Engineer: The target is sporulation protein YqfC, from the Terrabacteria group: MKMIDKIKNYIYDPKMSVHIYKNKVNIVNYVEIEHFDSNKVIVSTDDGNITVEGKNLVVSKLLGNEILISGDIKQIELR

The starting antibody Fv, numbered sequentially along each chain (H: heavy, L: light), is: VH: EVQLVESGGNLVQPGGSLRLSCEVSGFTVSQNVMSWVRQAPGQGLEWLSIILSDAIIDYAESVKDRFTISRPDSKNTLYLQMNSLRAEDTGTYFCARMTVGRRSGKAVWGQGTTVTVSS VL: DIQMTQSPSSLSASVGDRVTITCQASQDVQIFVNWYQQKPGKAPKLLIYGADNLKTGVSSKFSGSGSGTHFTLTISSLQPEDIATYYCQQYLELPWSFGGGTKVEIK

Analyst: Every structure and binding effect here is inferred by computation, not observed.

Engineer: Tell me whether H:I56→L, L:D28→Y and L:Y91→G together affect binding to the target.

Analyst: They seem to: predicted binding weakens sharply. In the starting template, H:I56 in CDR-H2 rests against target V59, S60 and K61, L:Y91 in CDR-L3 shares a backbone hydrogen bond with target G64, and L:D28 in CDR-L1 has no stable contact. The mutant cannot be placed reliably, so the cause is unclear.

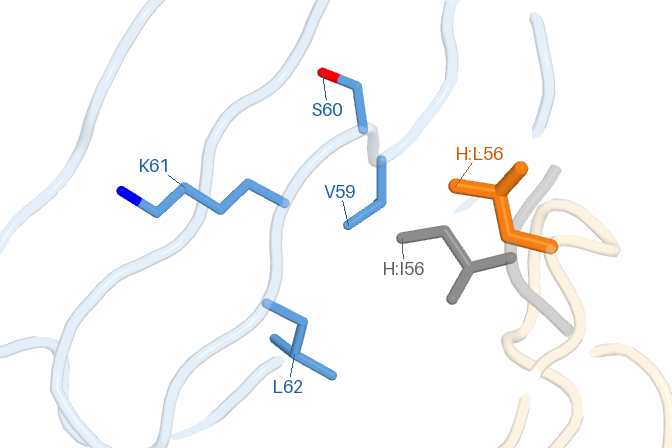
H:I56→L, overlaid on the template's pose near target V59 to L62, with the old side chain gray, the new one orange and target residues blue. These views use one predicted model apiece and draw its polar contacts as dashes; the description keeps to bonds found in a majority of the models.

Engineer: If L:F32→Y and L:Y91→F were adopted, would they be worth keeping?

Analyst: No, predicted binding declines steeply. L:F32 in CDR-L1 lies against target G64 and N65, where L:Y91 also binds. Each edit only adds or removes a hydroxyl, yet no dependable pose emerges, which suggests this corner is sensitive to small changes.

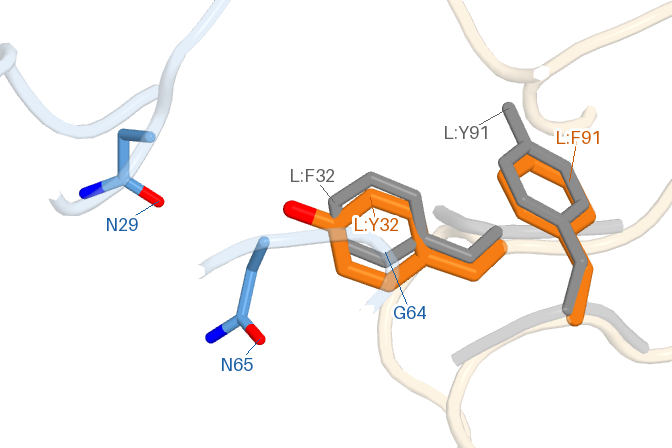
L:F32→Y and L:Y91→F, overlaid on the template's pose near target N29, G64 and N65.

Engineer: How should a mutant with H:V33→H and H:G101→R rank against the template?

Analyst: Far below it, by prediction. H:V33 in CDR-H1 only grazes target L62, while H:G101 in CDR-H3 hydrogen-bonds through its backbone to target Y30 and G64. Arginine may not fit where glycine comes so close, but the mutant's placement is too uncertain to tell.

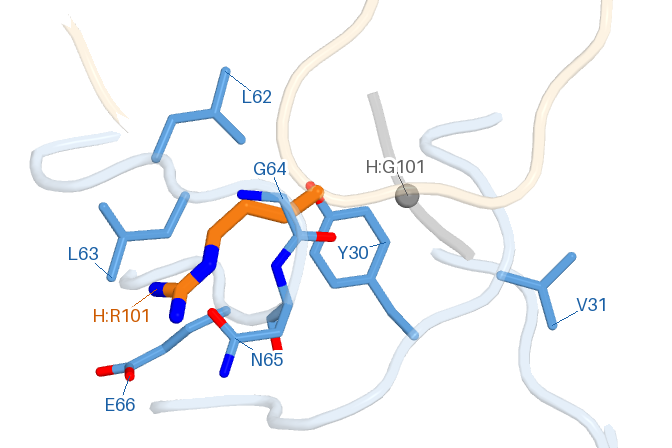
H:G101→R, overlaid on the template's pose near target Y30, V31 and L62 to E66.

Engineer: Claim: H:S53→T with L:D28→R binds better than the template. Agree or disagree?

Analyst: Disagree; the prediction is about equal. H:T53 in CDR-H2 meets target F36 as serine does, and L:R28 stays unengaged. H:Q31 gains a hydrogen bond to the target F36 backbone while H:R103 loses one to target V31. The template stays.

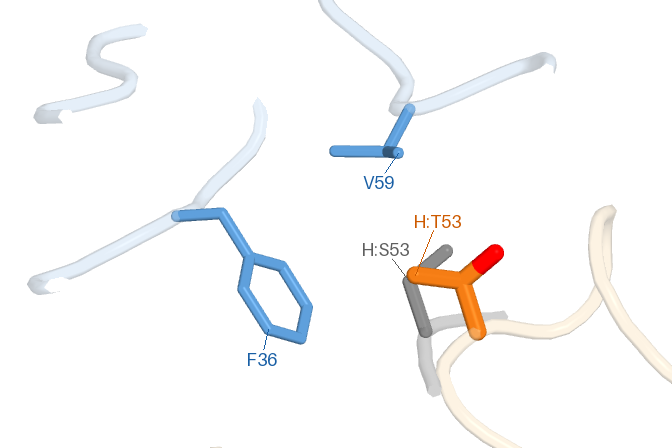
H:S53→T beside target F36 and V59.

Engineer: Do H:V33→F and L:L92→Y affect binding?

Analyst: They seem to: modelled binding improves, and this becomes the template. Where valine hardly reaches target L62, H:F33 presses against both I33 and L62. In CDR-L3, L:Y92 keeps the backbone bond to target G64 and trades contact with N65 for L63. The larger rings plausibly cover more hydrophobic surface, though their contributions cannot be separated.

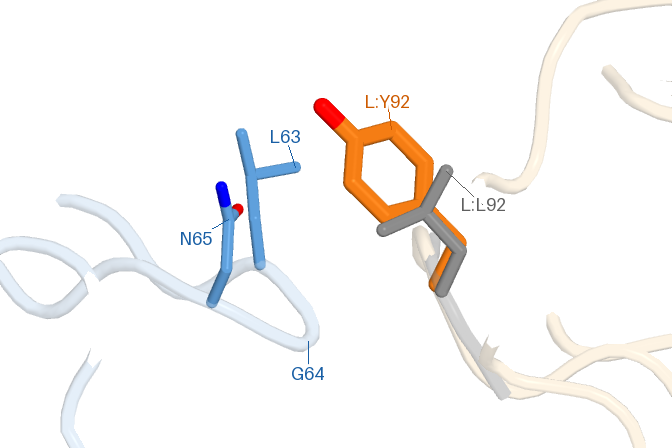
L:L92→Y beside target L63, G64 and N65.

Engineer: Would H:G101→S and L:I31→L be worth keeping?

Analyst: No, computed binding falls heavily. H:G101 now just brushes target Y30, V31 and G64. Serine adds a hydrogen bond to the target V31 backbone and touches E32, but the pose shifts and H:R102 loses its backbone bond to target V31 and its salt bridge to D46. CDR-L1 residue L:31 touches target Y12 either way, so I suspect the serine.

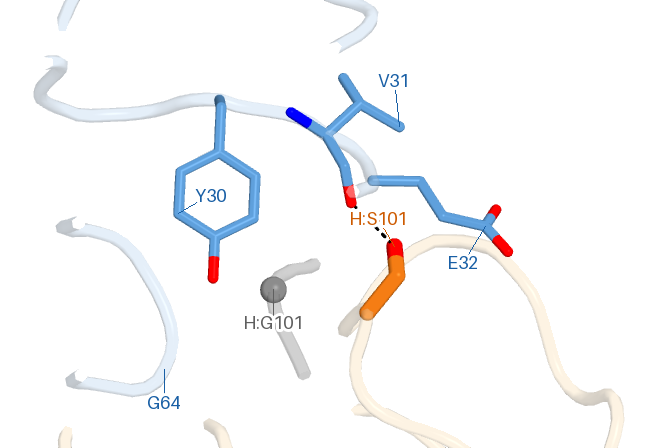
H:G101→S among target Y30, V31, E32 and G64.

Engineer: Where does a mutant with H:G101→M, H:R103→K and L:I31→V rank?

Analyst: Far below the template in the prediction, with no trustworthy pose. The edits alter H:R103 in CDR-H3, which leans on target V31, and L:I31 against target Y12. Methionine may crowd the glycine site, but nothing isolates it.

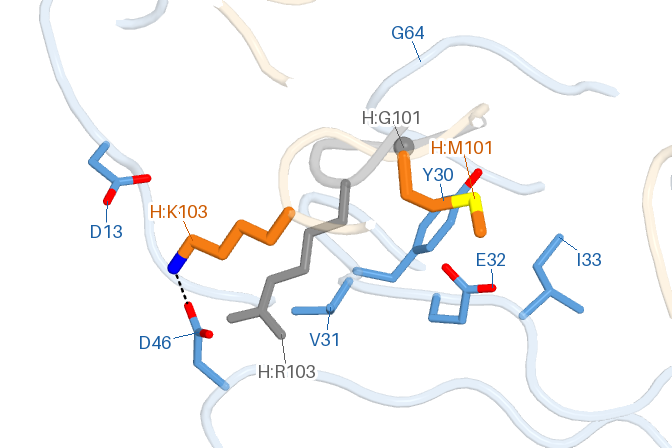
H:G101→M and H:R103→K near target Y30 to I33, D46 and G64.

Engineer: Claim: H:Q31→T, H:G101→V and H:R103→F make a better binder. Agree?

Analyst: Disagree; it is expected to bind much worse, and its placement is unresolved. In the template, H:Q31 in CDR-H1 hydrogen-bonds to target H35 and the F36 backbone. Threonine is shorter, valine adds branching at the glycine, and phenylalanine removes a charge from the loop; any could matter.

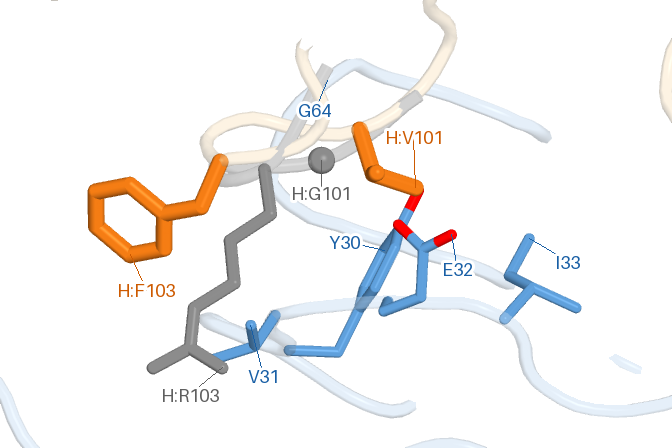
H:G101→V and H:R103→F near target Y30 to I33 and G64.

Engineer: Tell me whether H:L52→W and H:K106→R affect binding.

Analyst: Apparently so: predicted binding is much weaker. H:L52 in CDR-H2 sits against target F36, whereas tryptophan finds no lasting contact. H:R106 in CDR-H3 preserves lysine's salt bridge to target E32, so the bulky tryptophan is the likelier cause.

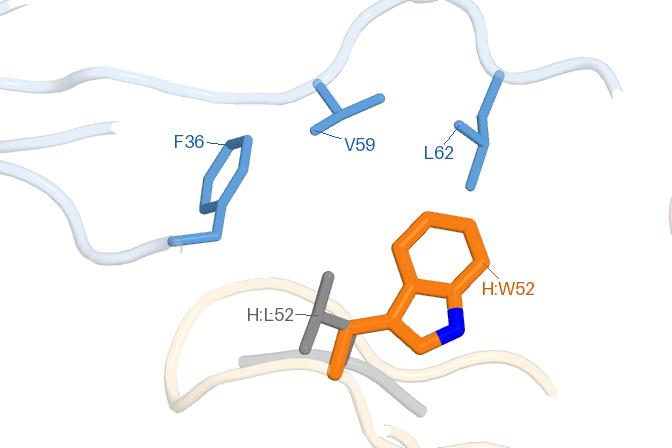
H:L52→W near target F36, V59 and L62.

Engineer: Would H:I56→V and L:Y92→N be worth adopting?

Analyst: No, modelled binding declines. H:V56 keeps target V59 and exchanges L62 for F36. L:N92 retains the backbone bond to target G64 but loses tyrosine's contact with L63. Smaller side chains may leave these leucines less well covered.

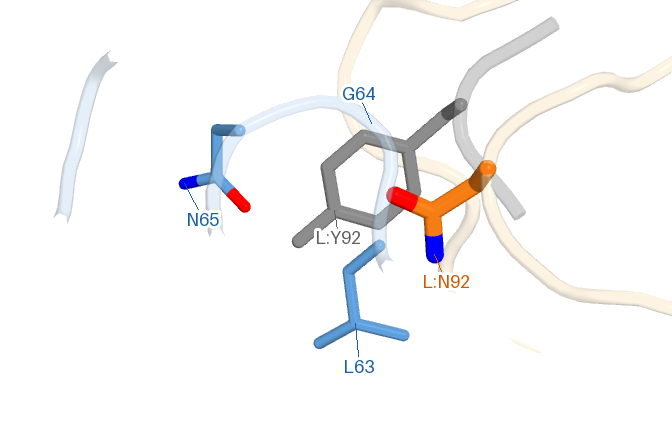
L:Y92→N beside target L63, G64 and N65.

Engineer: How does H:D58→Y with H:G105→D rank?

Analyst: Above the template, by prediction, so both edits carry forward. H:58 in CDR-H2 has no stable contact before or after, and H:D105 in CDR-H3 brings a like charge near target E32 where glycine touches nothing. Those contacts don't explain the gain. It may come from a shift in pose, in which H:F33 also reaches target F36 and V59, and H:Q31 meets D37.

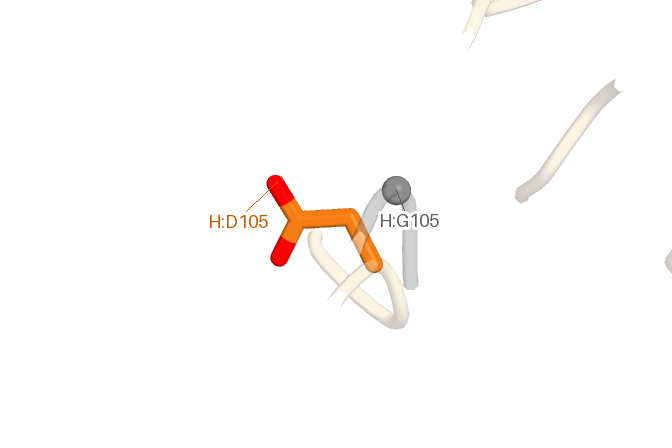
H:G105→D, with no target residue close enough to draw.

Engineer: Claim: reverting with H:F33→V and L:Y92→L improves on the template. Agree?

Analyst: Disagree; computed binding is far worse. H:F33 spans target I33, F36, V59 and L62, while valine reaches only L62. L:L92 keeps the target G64 bond and regains N65. Lost hydrophobic coverage is a plausible reason, though both rings go at once.

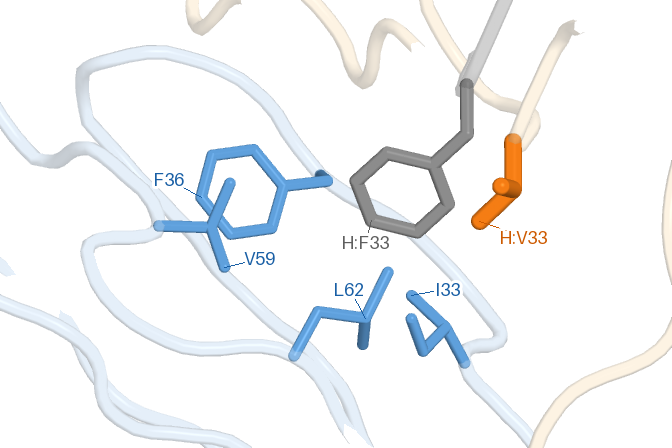
H:F33→V facing target I33, F36, V59 and L62.

Engineer: Do H:F33→A and L:I31→F change binding?

Analyst: They seem to: predicted binding drops greatly. Alanine loses hold of the whole hydrophobic patch, and L:F31 loses isoleucine's contact with target Y12. A new salt bridge from H:R103 to target D46 apparently cannot compensate.

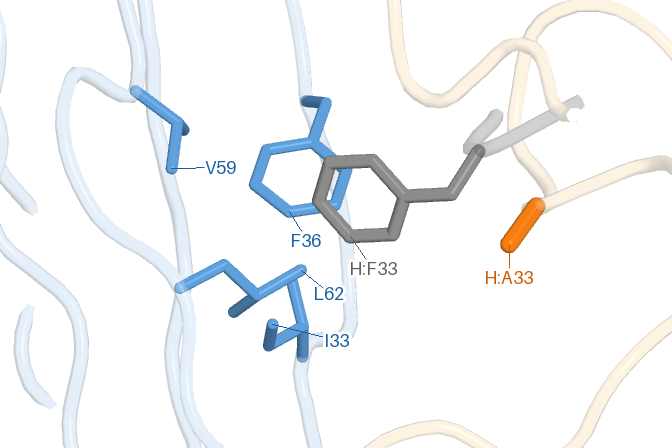
H:F33→A facing target I33, F36, V59 and L62.

Engineer: Would H:F33→E and H:L52→I be worth keeping?

Analyst: Not especially; predicted binding barely changes, and the template stays. H:E33 only skims target I33, and H:I52 skims I33 and L62, loosening leucine's contact with the latter. However, H:I56 picks up target F36 and V59, and H:Y58 picks up L62. Neighbors may be covering the patch instead, so a ring at H:33 is not indispensable.

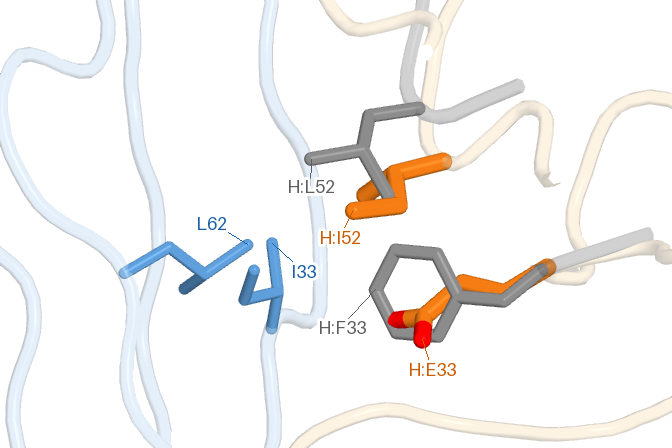
H:F33→E and H:L52→I near target I33 and L62, with the template overlaid on the mutant's pose.

Engineer: How should H:I57→K, H:A107→D and L:K55→A together rank?

Analyst: Above the template in the prediction, and this mutant replaces it. These positions, in CDR-H2, CDR-H3 and CDR-L2 respectively, have no stable target contact before or after, so any effect is probably indirect. H:S104 gains hydrogen bonds to target E32, and H:R102 gains one to the N29 backbone, while H:V100 loses target Y30 and I33. No single edit can be credited.

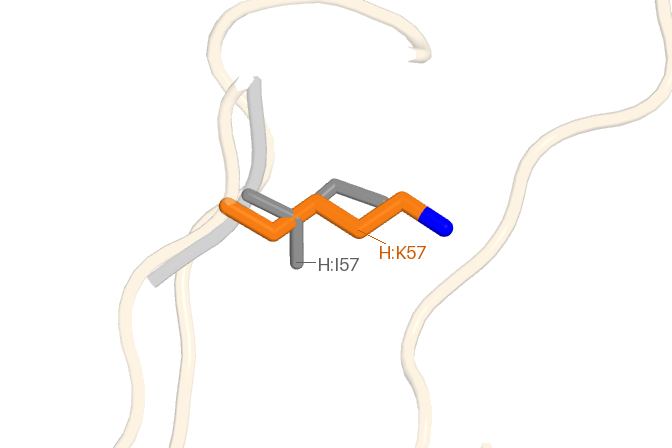
H:I57→K, with no target residue close enough to draw.

Engineer: Claim: H:L52→Q with H:G101→S binds better. Agree or disagree?

Analyst: Disagree; it is expected to bind far worse. H:Q52 leaves target L62 for S60 and K61, bonding to the K61 backbone. H:S101 bonds to target E32 and the V31 backbone, which glycine only grazes. But H:F33 loses target L62, and H:S104 loses its backbone bond to E32. The new polar contacts may come at the expense of better ones.

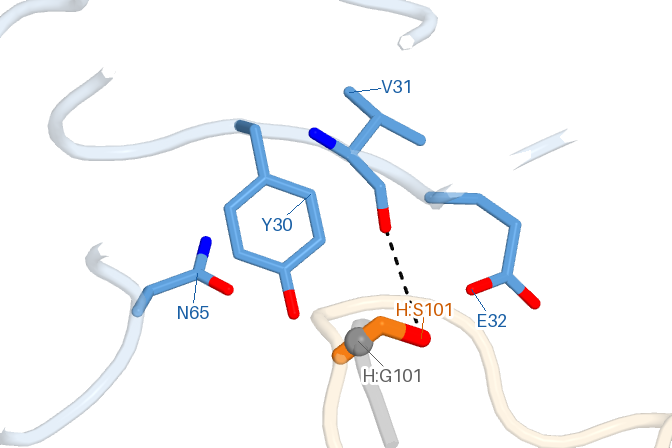
H:G101→S among target Y30, V31, E32 and N65.

Engineer: Tell me whether L:Y91→D and L:Y92→R affect binding.

Analyst: They appear to: modelled binding weakens severely. L:91 still only brushes target L63 and G64, and L:92 keeps its backbone bond to G64, so their own contacts explain little. L:E93 loses target L63 and H:S104 loses its backbone bond to E32, hinting that the tyrosines support the surrounding loops.

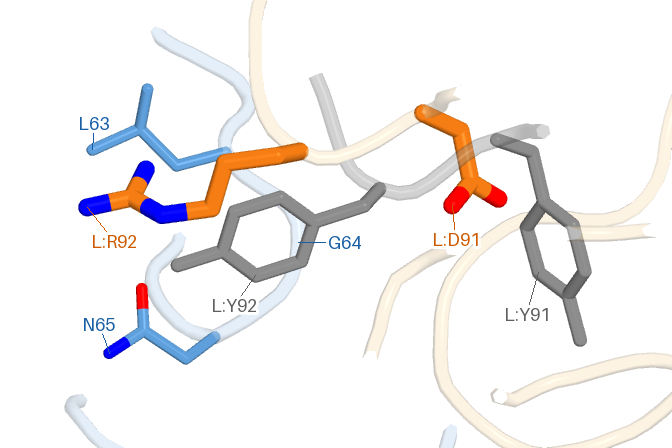
L:Y91→D and L:Y92→R beside target L63, G64 and N65.

Engineer: Would H:Q31→T and H:K106→D be worth adopting?

Analyst: No, predicted binding declines. H:T31 keeps glutamine's contact with target D37 and adds F36. H:D106 gives up lysine's salt bridge to target E32 and its hydrogen bond to the I33 backbone, placing a negative charge near E32 instead. That reversal is the likelier cause.

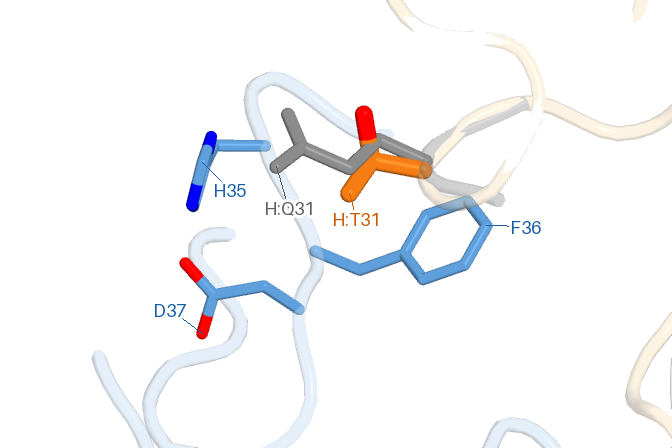
H:Q31→T beside target H35, F36 and D37.

Engineer: Which design comes out best overall?

Analyst: The template carrying H:V33→F, H:I57→K, H:D58→Y, H:G105→D, H:A107→D, L:K55→A and L:L92→Y. It is predicted to bind far better than the start, with a confidently modelled interface.

Its sequence is: VH: EVQLVESGGNLVQPGGSLRLSCEVSGFTVSQNFMSWVRQAPGQGLEWLSIILSDAIKYYAESVKDRFTISRPDSKNTLYLQMNSLRAEDTGTYFCARMTVGRRSDKDVWGQGTTVTVSS VL: DIQMTQSPSSLSASVGDRVTITCQASQDVQIFVNWYQQKPGKAPKLLIYGADNLATGVSSKFSGSGSGTHFTLTISSLQPEDIATYYCQQYYELPWSFGGGTKVEIK

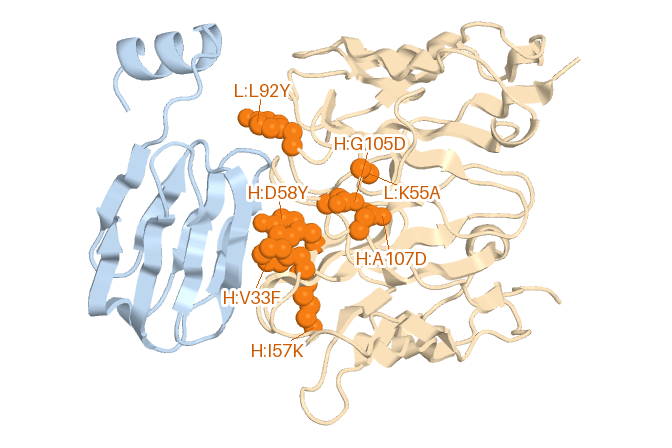
The whole final complex, with the target pale blue, the binder pale orange and side chains that differ from the start as orange spheres.

Engineer: What does this target want from a binder?

Analyst: The predictions favor covering the hydrophobic strand residues I33, F36, V59 and L62 of the target. Phenylalanine at H:33 does this with help from H:L52, although neighbors may be able to substitute. H:Q31, H:S53 and H:I56 line the rim at target D37, V58 and S60.

Along target N29 to I33, they favor a CDR-H3 offering hydrogen bonds and well-placed positive charge. H:R102 bonds to the target backbone and pairs with D46, H:R103 rests on V31, and H:S104 and H:K106 engage E32. Around target L63 to N65, they favor the aromatic L:F32, L:Y91 and L:Y92, with the L:92 backbone bonded to G64 and L:E93 against L63.

They disfavor replacing H:G101 or L:Y91, small side chains at H:33, tryptophan or glutamine at H:52, and an acid at H:106, though each was tested only alongside other edits. They also favor exploring positions that make no direct contact, while judging each added hydrogen bond by what it displaces.